Scientist: What is the target?

Colleague: An amino acid thiolation domain containing protein from Pseudonocardiaceae, possibly just one domain of it. The binder is a nanobody. All structures and effects here are computed, not measured.

Scientist: The target sequence is: MDSALADLGREYEVVVGRPLDRPHLDIFDLGLDSMAVLALIGRLRDLGYPVRMDDFVNAESLHEVARAMAGTRA

The starting nanobody, numbered sequentially along its chain, is: QVQLVESGGGLVQAGGSLRLSCAASGSISIILRMGWYRQAPGKERELVAAIKQNGSTKYADSVKGRFTISRDNAKNTVYLQMNSLKPEDTAVYYCNFYVLELEGGIPEFYDYWGKGTPVTVSS

A model of the two together, with the target as the first chain:
Amino acid sequence: MDSALADLGREYEVVVGRPLDRPHLDIFDLGLDSMAVLALIGRLRDLGYPVRMDDFVNAESLHEVARAMAGTRA
Amino acid sequence: QVQLVESGGGLVQAGGSLRLSCAASGSISIILRMGWYRQAPGKERELVAAIKQNGSTKYADSVKGRFTISRDNAKNTVYLQMNSLKPEDTAVYYCNFYVLELEGGIPEFYDYWGKGTPVTVSS
Repeated sequence: MDSALADLGREYEVVVGRPLDRPHLDIFDLGLDSMAVLALIGRLRDLGYPVRMDDFVNAESLHEVARAMAGTRA
Repeated sequence: QVQLVESGGGLVQAGGSLRLSCAASGSISIILRMGWYRQAPGKERELVAAIKQNGSTKYADSVKGRFTISRDNAKNTVYLQMNSLKPEDTAVYYCNFYVLELEGGIPEFYDYWGKGTPVTVSS
């Protein structure tokens, strides 16, 4: 969780240009467009996380995405 | 173009119930999230409830246990059952859809909003 959330936050800041300071929000409430989400997916896949668009669209929050990331990088 | 039409608002006494409906007209591709927001005079608009394409739901803390969001995907319609209404629930309620469109194979998010339906809960 901690390293997955840290990776997500770092890559989010690179893509979005602002820190991930509200990880309890979903992508819609954070105001992310589809291109930002696709870029974030690409960067996280480069780190070895097998994330997909559905993981972001269906998550209640980016915390939930990070939790799922922690479970899949084994 | 997509238009969202809310209905079911009105005046009700505290402790009462209302059921809001919001139907989309026009061509819609994939609906990612349907939701209800509300705005009371002098306050910012707040999320009340949302339902994702996978069926998962979330609620504002102030309405948990009293409000239930549901949908009919065949009719592109979202509902909000509001029970045990309180005067602080008084607001204009707006429905909102987030939709995925493929523009030349590229996913694009679009959001649509209804005009709002007023709800007044008298004490």

What does the site look like?

Colleague: It spans helices and loops of the target. Exposed Phe28 lies beside acidic Asp26 and Asp29, with Ser34 and Met53 in one neighbouring patch and Val57 through Glu60 in another.

Scientist: The first step is L102F. Binder Leu102, in CDR3, has no stable target contact. Is the substitution predicted to be favourable?

Colleague: It comes out neutral and isn't kept. Phenylalanine finds no steady partner either, so the ring presumably adds nothing.

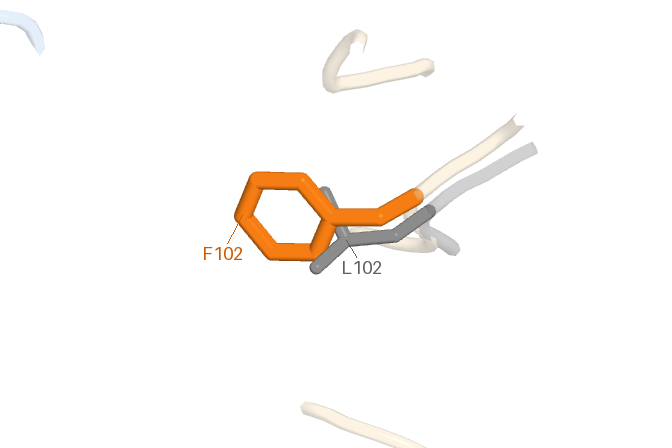
L102F, with no target residue close enough to draw; close-ups show old side chains in gray, new ones in orange and target residues in blue. In every panel, a dashed line is a polar contact in that particular model; only those that persist from model to model count as bonds in the text.

Scientist: Binder Gln53, in CDR2, grazes target Val57 and Asn58. Is Q53G likely to strengthen binding?

Colleague: No, the prediction is about level, and the baseline stays. Glycine gives up those faint contacts, which apparently contribute little.

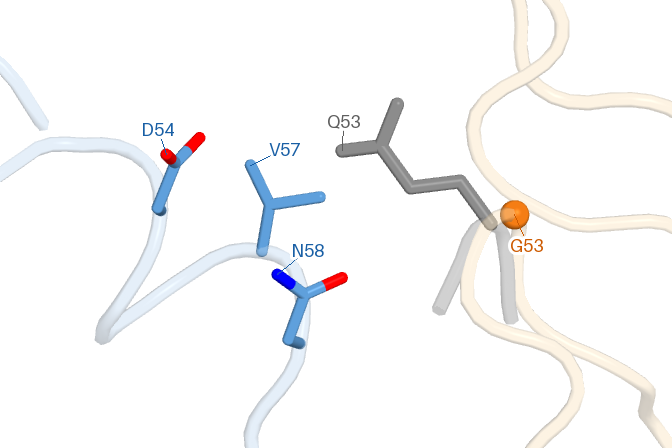
Q53G beside target Asp54, Val57 and Asn58.

Scientist: Binder Arg33, in CDR1, forms salt bridges with target Asp26 and Asp29 and lies against Phe28. True or false: R33N weakens predicted binding.

Colleague: True, so it is dropped. The model no longer places the nanobody reliably. Asparagine is short and uncharged, and probably cannot replace arginine's reach to the aspartates.

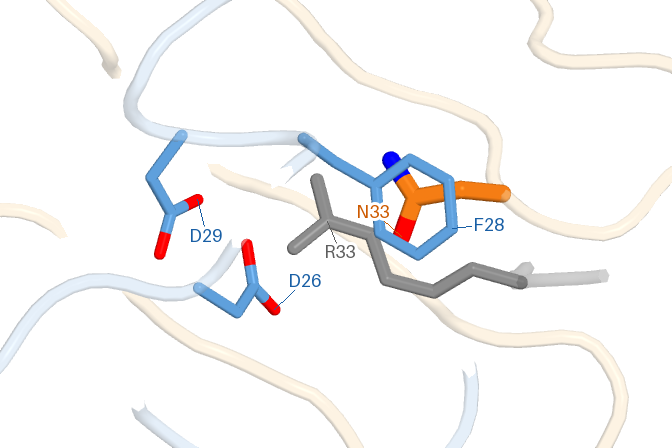
R33N with target Asp26, Phe28 and Asp29.

Scientist: In CDR3, binder Tyr98 contacts target Phe28, while Phe109 covers Ile27, Phe28, Asp33, Ser34 and Met53. Is Y98R/F109M favourable?

Colleague: No, it is predicted to be far worse, with no dependable binding arrangement. Removing both rings around target Phe28 may undo the packing, though their effects can't be separated.

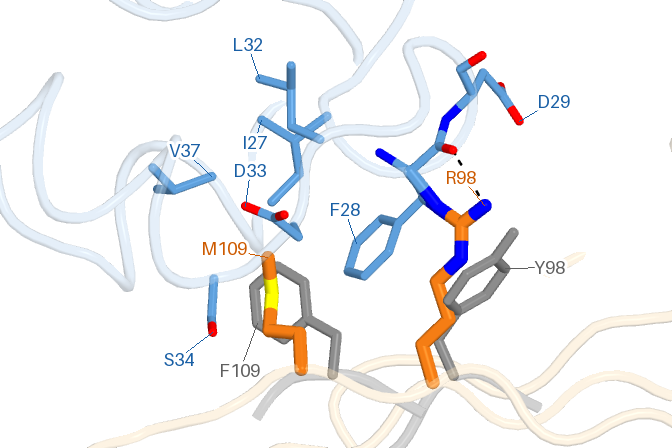
Y98R/F109M near target Ile27, Phe28, Asp33 and Ser34.

Scientist: Binder Asn54, in CDR2, rests on target Asn58, and Ile106, in CDR3, brushes Met35. Should N54Y/I106W strengthen binding?

Colleague: No, it is expected to weaken it, and the docking becomes uncertain. Either large ring might crowd the interface, but no contacts are available to check that.

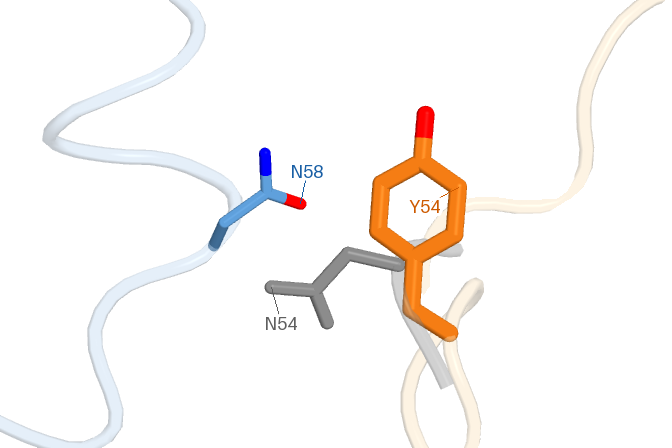
N54Y beside target Asn58.

Scientist: Binder Pro107, in CDR3, makes a backbone hydrogen bond to target Ser34 and touches Leu38. True or false: Y98L/P107W, which also replaces the tyrosine against target Phe28, lowers predicted affinity.

Colleague: True, by a wide margin, and no convincing complex forms. Losing the tyrosine, adding tryptophan's bulk, or both could be responsible.

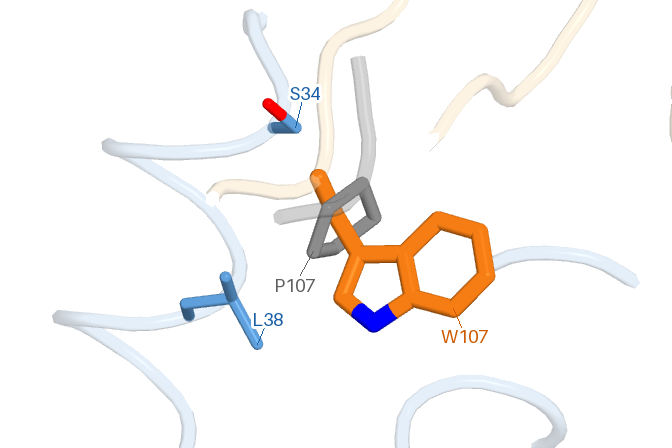
P107W near target Ser34 and Leu38.

Scientist: Y98L/I106L replaces that same tyrosine and the isoleucine brushing target Met35. Is it favourable?

Colleague: No, predicted binding is again much weaker, with no settled placement. The other substitution is conservative, so suspicion falls on Y98L without isolating it.

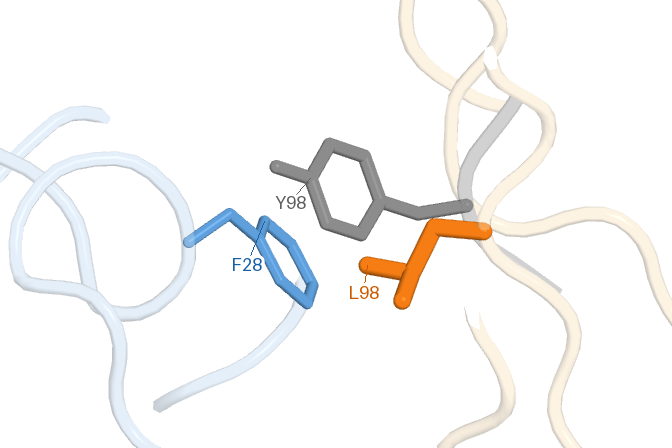
Y98L beside target Phe28.

Scientist: Binder Leu32, in CDR1, contacts target Phe28 and Val57, and Pro107 meets Ser34 and Leu38. Is L32V/P107L likely to strengthen binding?

Colleague: Yes, it is predicted to, and it becomes the baseline. Val32 keeps only target Val57, while Leu107 reaches Met53. Binder Lys52 gains contact with Phe28, Ile106 with Leu38, and Ser56 hydrogen-bonds to Glu60. The Arg33 bridge to target Asp26 disappears, as does framework Tyr37's hydrogen bond to Asp29. The nanobody seems to resettle with more nonpolar contact, but neither substitution can take sole credit.

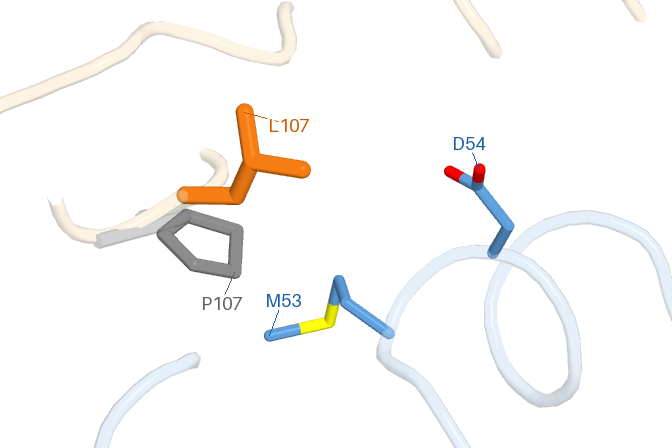
P107L near target Met53 and Asp54, with the old binder laid onto the new pose.

Scientist: Binder Arg33 now contacts target Phe28 and Asp29, and Asn54 skims Asn58 and Glu60. True or false: R33Y/N54R weakens predicted binding.

Colleague: True, and the baseline stands. Tyr33 keeps target Phe28 but cannot form the salt bridge. Arg54 hydrogen-bonds to the backbone of target Asn58, and binder Lys58 and Tyr98 add contacts, yet those of Ser56, Ile106 and Leu107 vanish. The lost charge pair plausibly contributes.

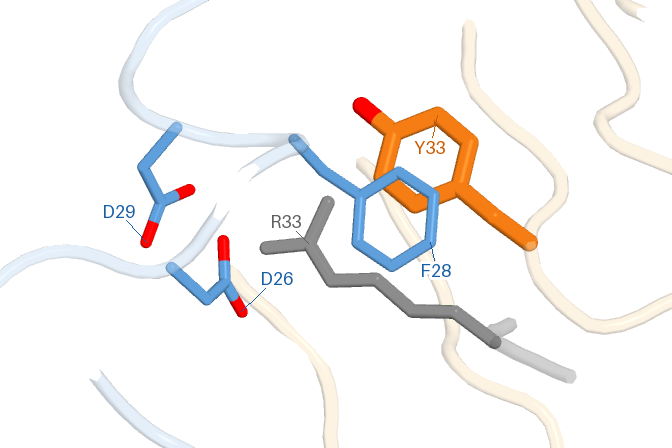
R33Y with target Asp26, Phe28 and Asp29.

Scientist: Binder Tyr98 still sits against target Phe28. Is Y98Q alone favourable?

Colleague: No, it is computed to be far worse, leaving no trustworthy pose. This baseline appears to depend on the tyrosine, perhaps for its ring packing.

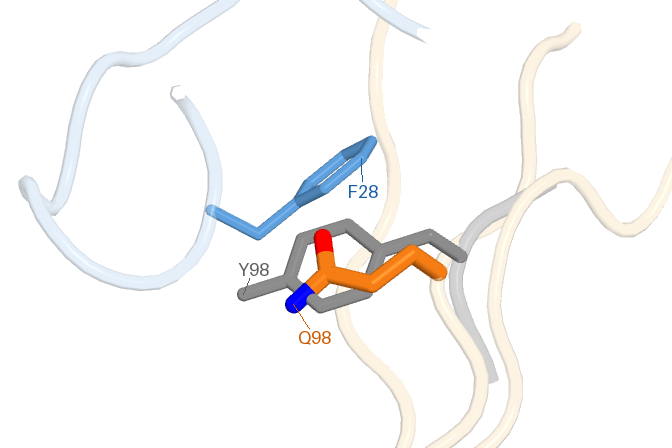
Y98Q beside target Phe28.

Scientist: Binder Asn54 lies lightly on target Asn58 and Glu60, and Leu107 contacts Met53. Is N54D/L107P likely to strengthen binding?

Colleague: No, it is predicted to weaken it greatly, and the placement is unresolved. Aspartate may repel target Glu60, while restoring proline may forfeit the Met53 contact. Either could matter.

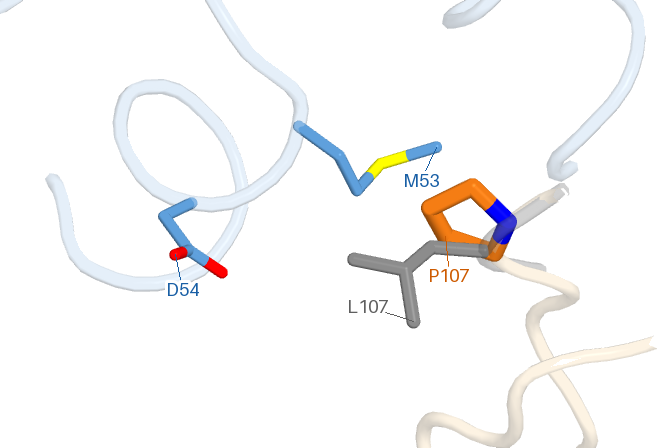
L107P near target Met53 and Asp54, with the variant laid onto the earlier design's pose.

Scientist: Binder Ser56, in CDR2, hydrogen-bonds to target Glu60, and Tyr98 meets Phe28. True or false: S56R/Y98F lowers predicted affinity.

Colleague: True, so it isn't kept. Arg56 lies along target Glu60 and forms a salt bridge with Glu64, Phe98 retains Phe28, and binder Phe109 gains Val57. However, binder Ile106 and Leu107 lose their contacts, which may outweigh the new bridge.

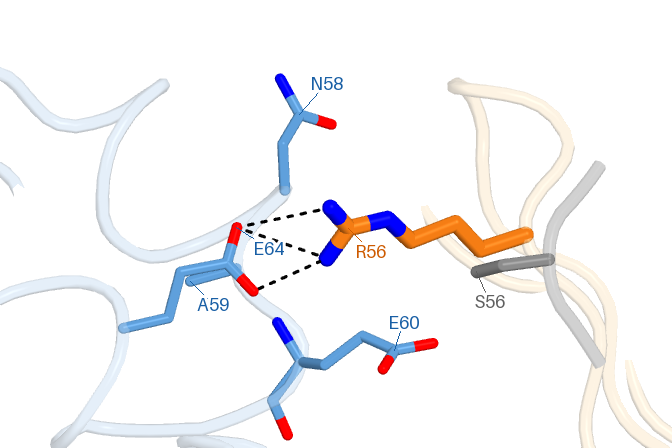
S56R near target Asn58, Ala59, Glu60 and Glu64.

Scientist: Binder Lys58, in CDR2, forms a salt bridge with target Asp29. Phe109 covers target Ile27, Phe28, Asp33, Ser34, Val37 and Met53. Is K58R/F109L favourable?

Colleague: No, the prediction is worse. Arg58 preserves the bridge. Leu109 keeps a backbone hydrogen bond to target Ser34 and touches Met53 and Val57, but loses Ile27, Phe28, Asp33 and Val37. Binder Ser56, Ile106 and Leu107 also lose contacts. The smaller side chain at 109 is the likelier cause, though it isn't isolated.

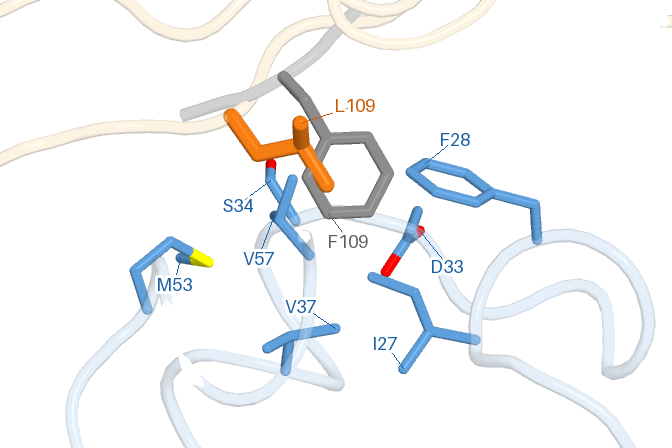
F109L among target Ile27, Phe28, Asp33, Ser34, Val37, Met53 and Val57.

Scientist: Binder Lys52, in CDR2, has a salt bridge with target Asp26, touches Phe28 and hydrogen-bonds to the Ala59 backbone. Is K52F likely to strengthen binding?

Colleague: Yes, predicted binding improves, and this is the new baseline. The ring spreads over target Asp26, Asn58, Ala59 and Glu60. Binder Arg33 regains Asp26, Tyr37 regains Asp29, and Asn54 makes a backbone hydrogen bond to Asn58, although Ser56, Ile106 and Leu107 give up their earlier contacts. A broad ring seems to suit this surface, with arginine taking over the charge pairing.

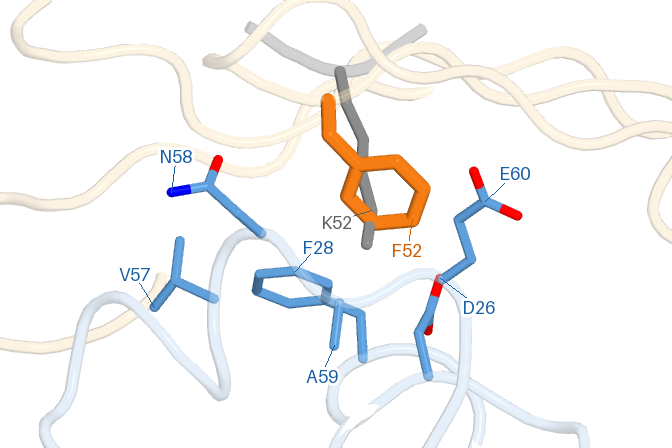
K52F with target Asp26, Phe28 and Val57 through Glu60.

Scientist: Binder Val32 now touches target Phe28 and Val57, and Leu107 has a backbone hydrogen bond to Ser34. True or false: V32L/L107F weakens predicted binding.

Colleague: False, it is modelled as stronger, and both substitutions carry forward. Leu32 contacts target Phe28 but not Val57, and Phe107 keeps the backbone bond. These contacts don't explain the gain.

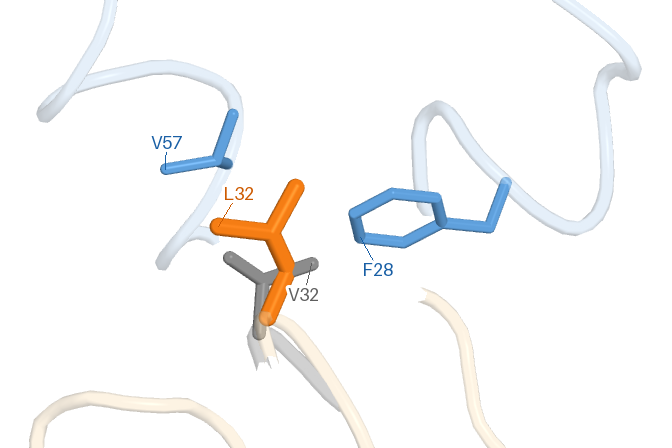
V32L beside target Phe28 and Val57.

Scientist: Binder Tyr98 remains against target Phe28, and Leu102 has no steady partner. Is Y98Q/L102F favourable here?

Colleague: It is predicted to be neutral, so the baseline stays. Gln98 contacts target Phe28, binder Phe52 loses its own contact with that ring, and Phe102 finds no stable partner. Since Y98Q was so costly earlier, the intervening substitutions may have made position 98 more forgiving, though a contribution from L102F can't be excluded.

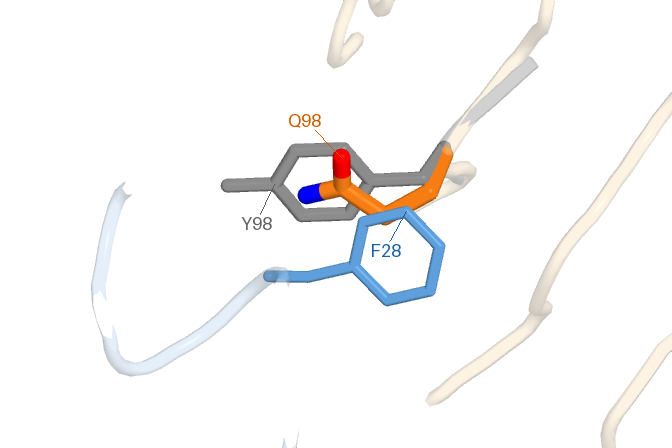
Y98Q with target Phe28.

Scientist: Binder Phe52 covers target Asp26, Phe28, Asn58, Ala59 and Glu60, while Thr57, also in CDR2, just reaches Glu60. Should F52I/T57V strengthen binding?

Colleague: No, it is expected to be much weaker. Ile52 retains only target Asn58 and Glu60, and binder Val57 stays marginal. Binder Asn54 loses its backbone bond, and Phe109 loses target Val57. That suggests the ring's breadth matters beyond hydrophobicity, although T57V may share the blame.

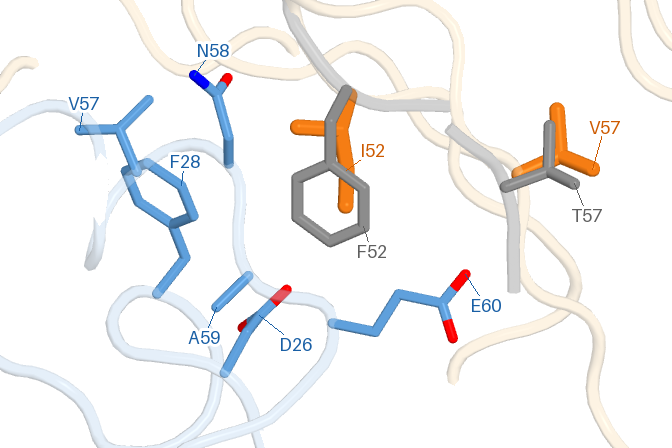
F52I/T57V near target Asp26, Phe28 and Val57 through Glu60.

Scientist: Binder Arg33 pairs with target Asp26 and Asp29 and touches Phe28. Binder Lys58 now pairs with Asp26, rests on Glu60 and hydrogen-bonds to its backbone. True or false: R33N/K58R lowers predicted affinity.

Colleague: True, sharply, and the model cannot settle on a complex. R33N already hurt on its own, so the missing salt bridges are a plausible cause. The share of K58R is unknown.

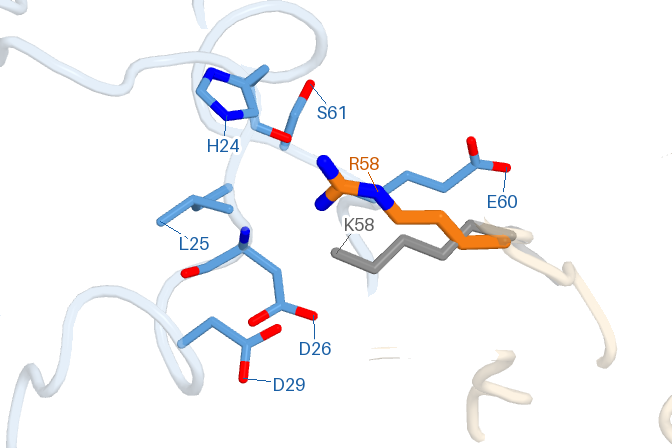
K58R near target Asp26, Asp29 and Glu60, with the variant laid onto the earlier design's pose.

Scientist: R33L/Y98F replaces that arginine and the tyrosine against target Phe28. Is it favourable?

Colleague: No, it is predicted to be far worse, with no reliable docking. Leucine cannot pair with the aspartates, which probably matters, though losing the tyrosine hydroxyl may contribute too.

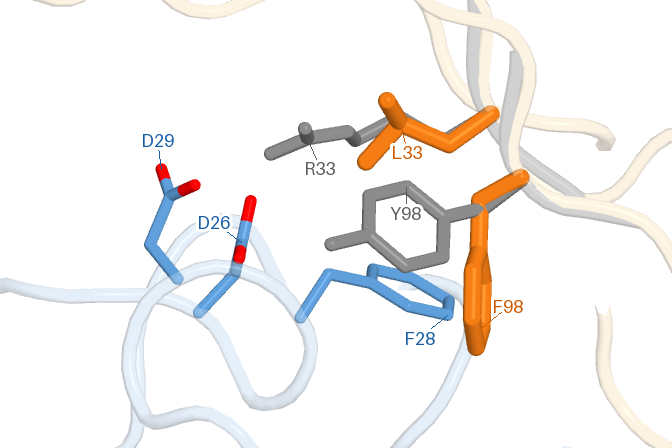
R33L/Y98F near target Asp26, Phe28 and Asp29, with the variant laid onto the earlier design's pose.

Scientist: Which design is best overall?

Colleague: The baseline reached with V32L/L107F. With leucine restored at 32, it differs from the start only by K52F/P107F. Its predicted binding is far better, and its modelled interface is confident.

Its sequence is: QVQLVESGGGLVQAGGSLRLSCAASGSISIILRMGWYRQAPGKERELVAAIFQNGSTKYADSVKGRFTISRDNAKNTVYLQMNSLKPEDTAVYYCNFYVLELEGGIFEFYDYWGKGTPVTVSS

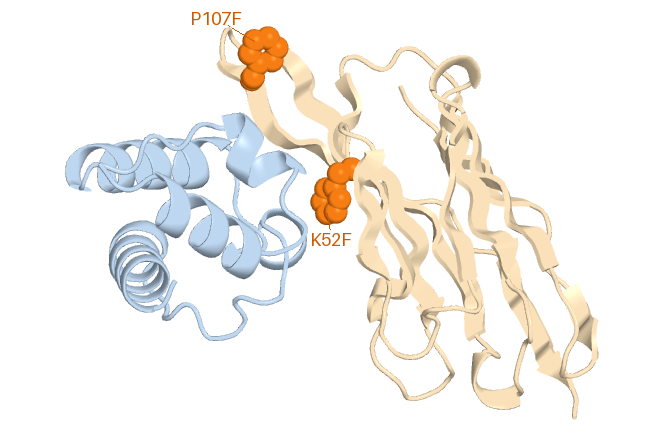
The final complex, with the target pale blue, the binder pale orange and side chains that differ from the start as orange spheres.

Scientist: So what does this target want from a binder?

Colleague: The predictions favour nonpolar packing around target Phe28, bordered by partners for its acidic neighbours. Binder Leu32, Phe52, Tyr98 and Phe109 surround that ring, and Phe52 extends across target Asn58 through Glu60. Binder Arg33 pairs with both Asp26 and Asp29, supported by Lys58 at Asp26 and Tyr37 at Asp29. Binder Phe107 and Glu108 hydrogen-bond to target Ser34, though the value of the ring at 107 isn't isolated.

They favour keeping arginine at 33, where every design with an uncharged replacement fares worse. They also argue against smaller, nonaromatic side chains at 52 and 109, although those losses come from paired substitutions. Tyrosine is the safer choice at 98, where tolerance depends on the surrounding sequence, while the substitutions at 53 and 102 offer little. Extra salt bridges are no guarantee: the clearest single predicted gain trades a lysine for a ring.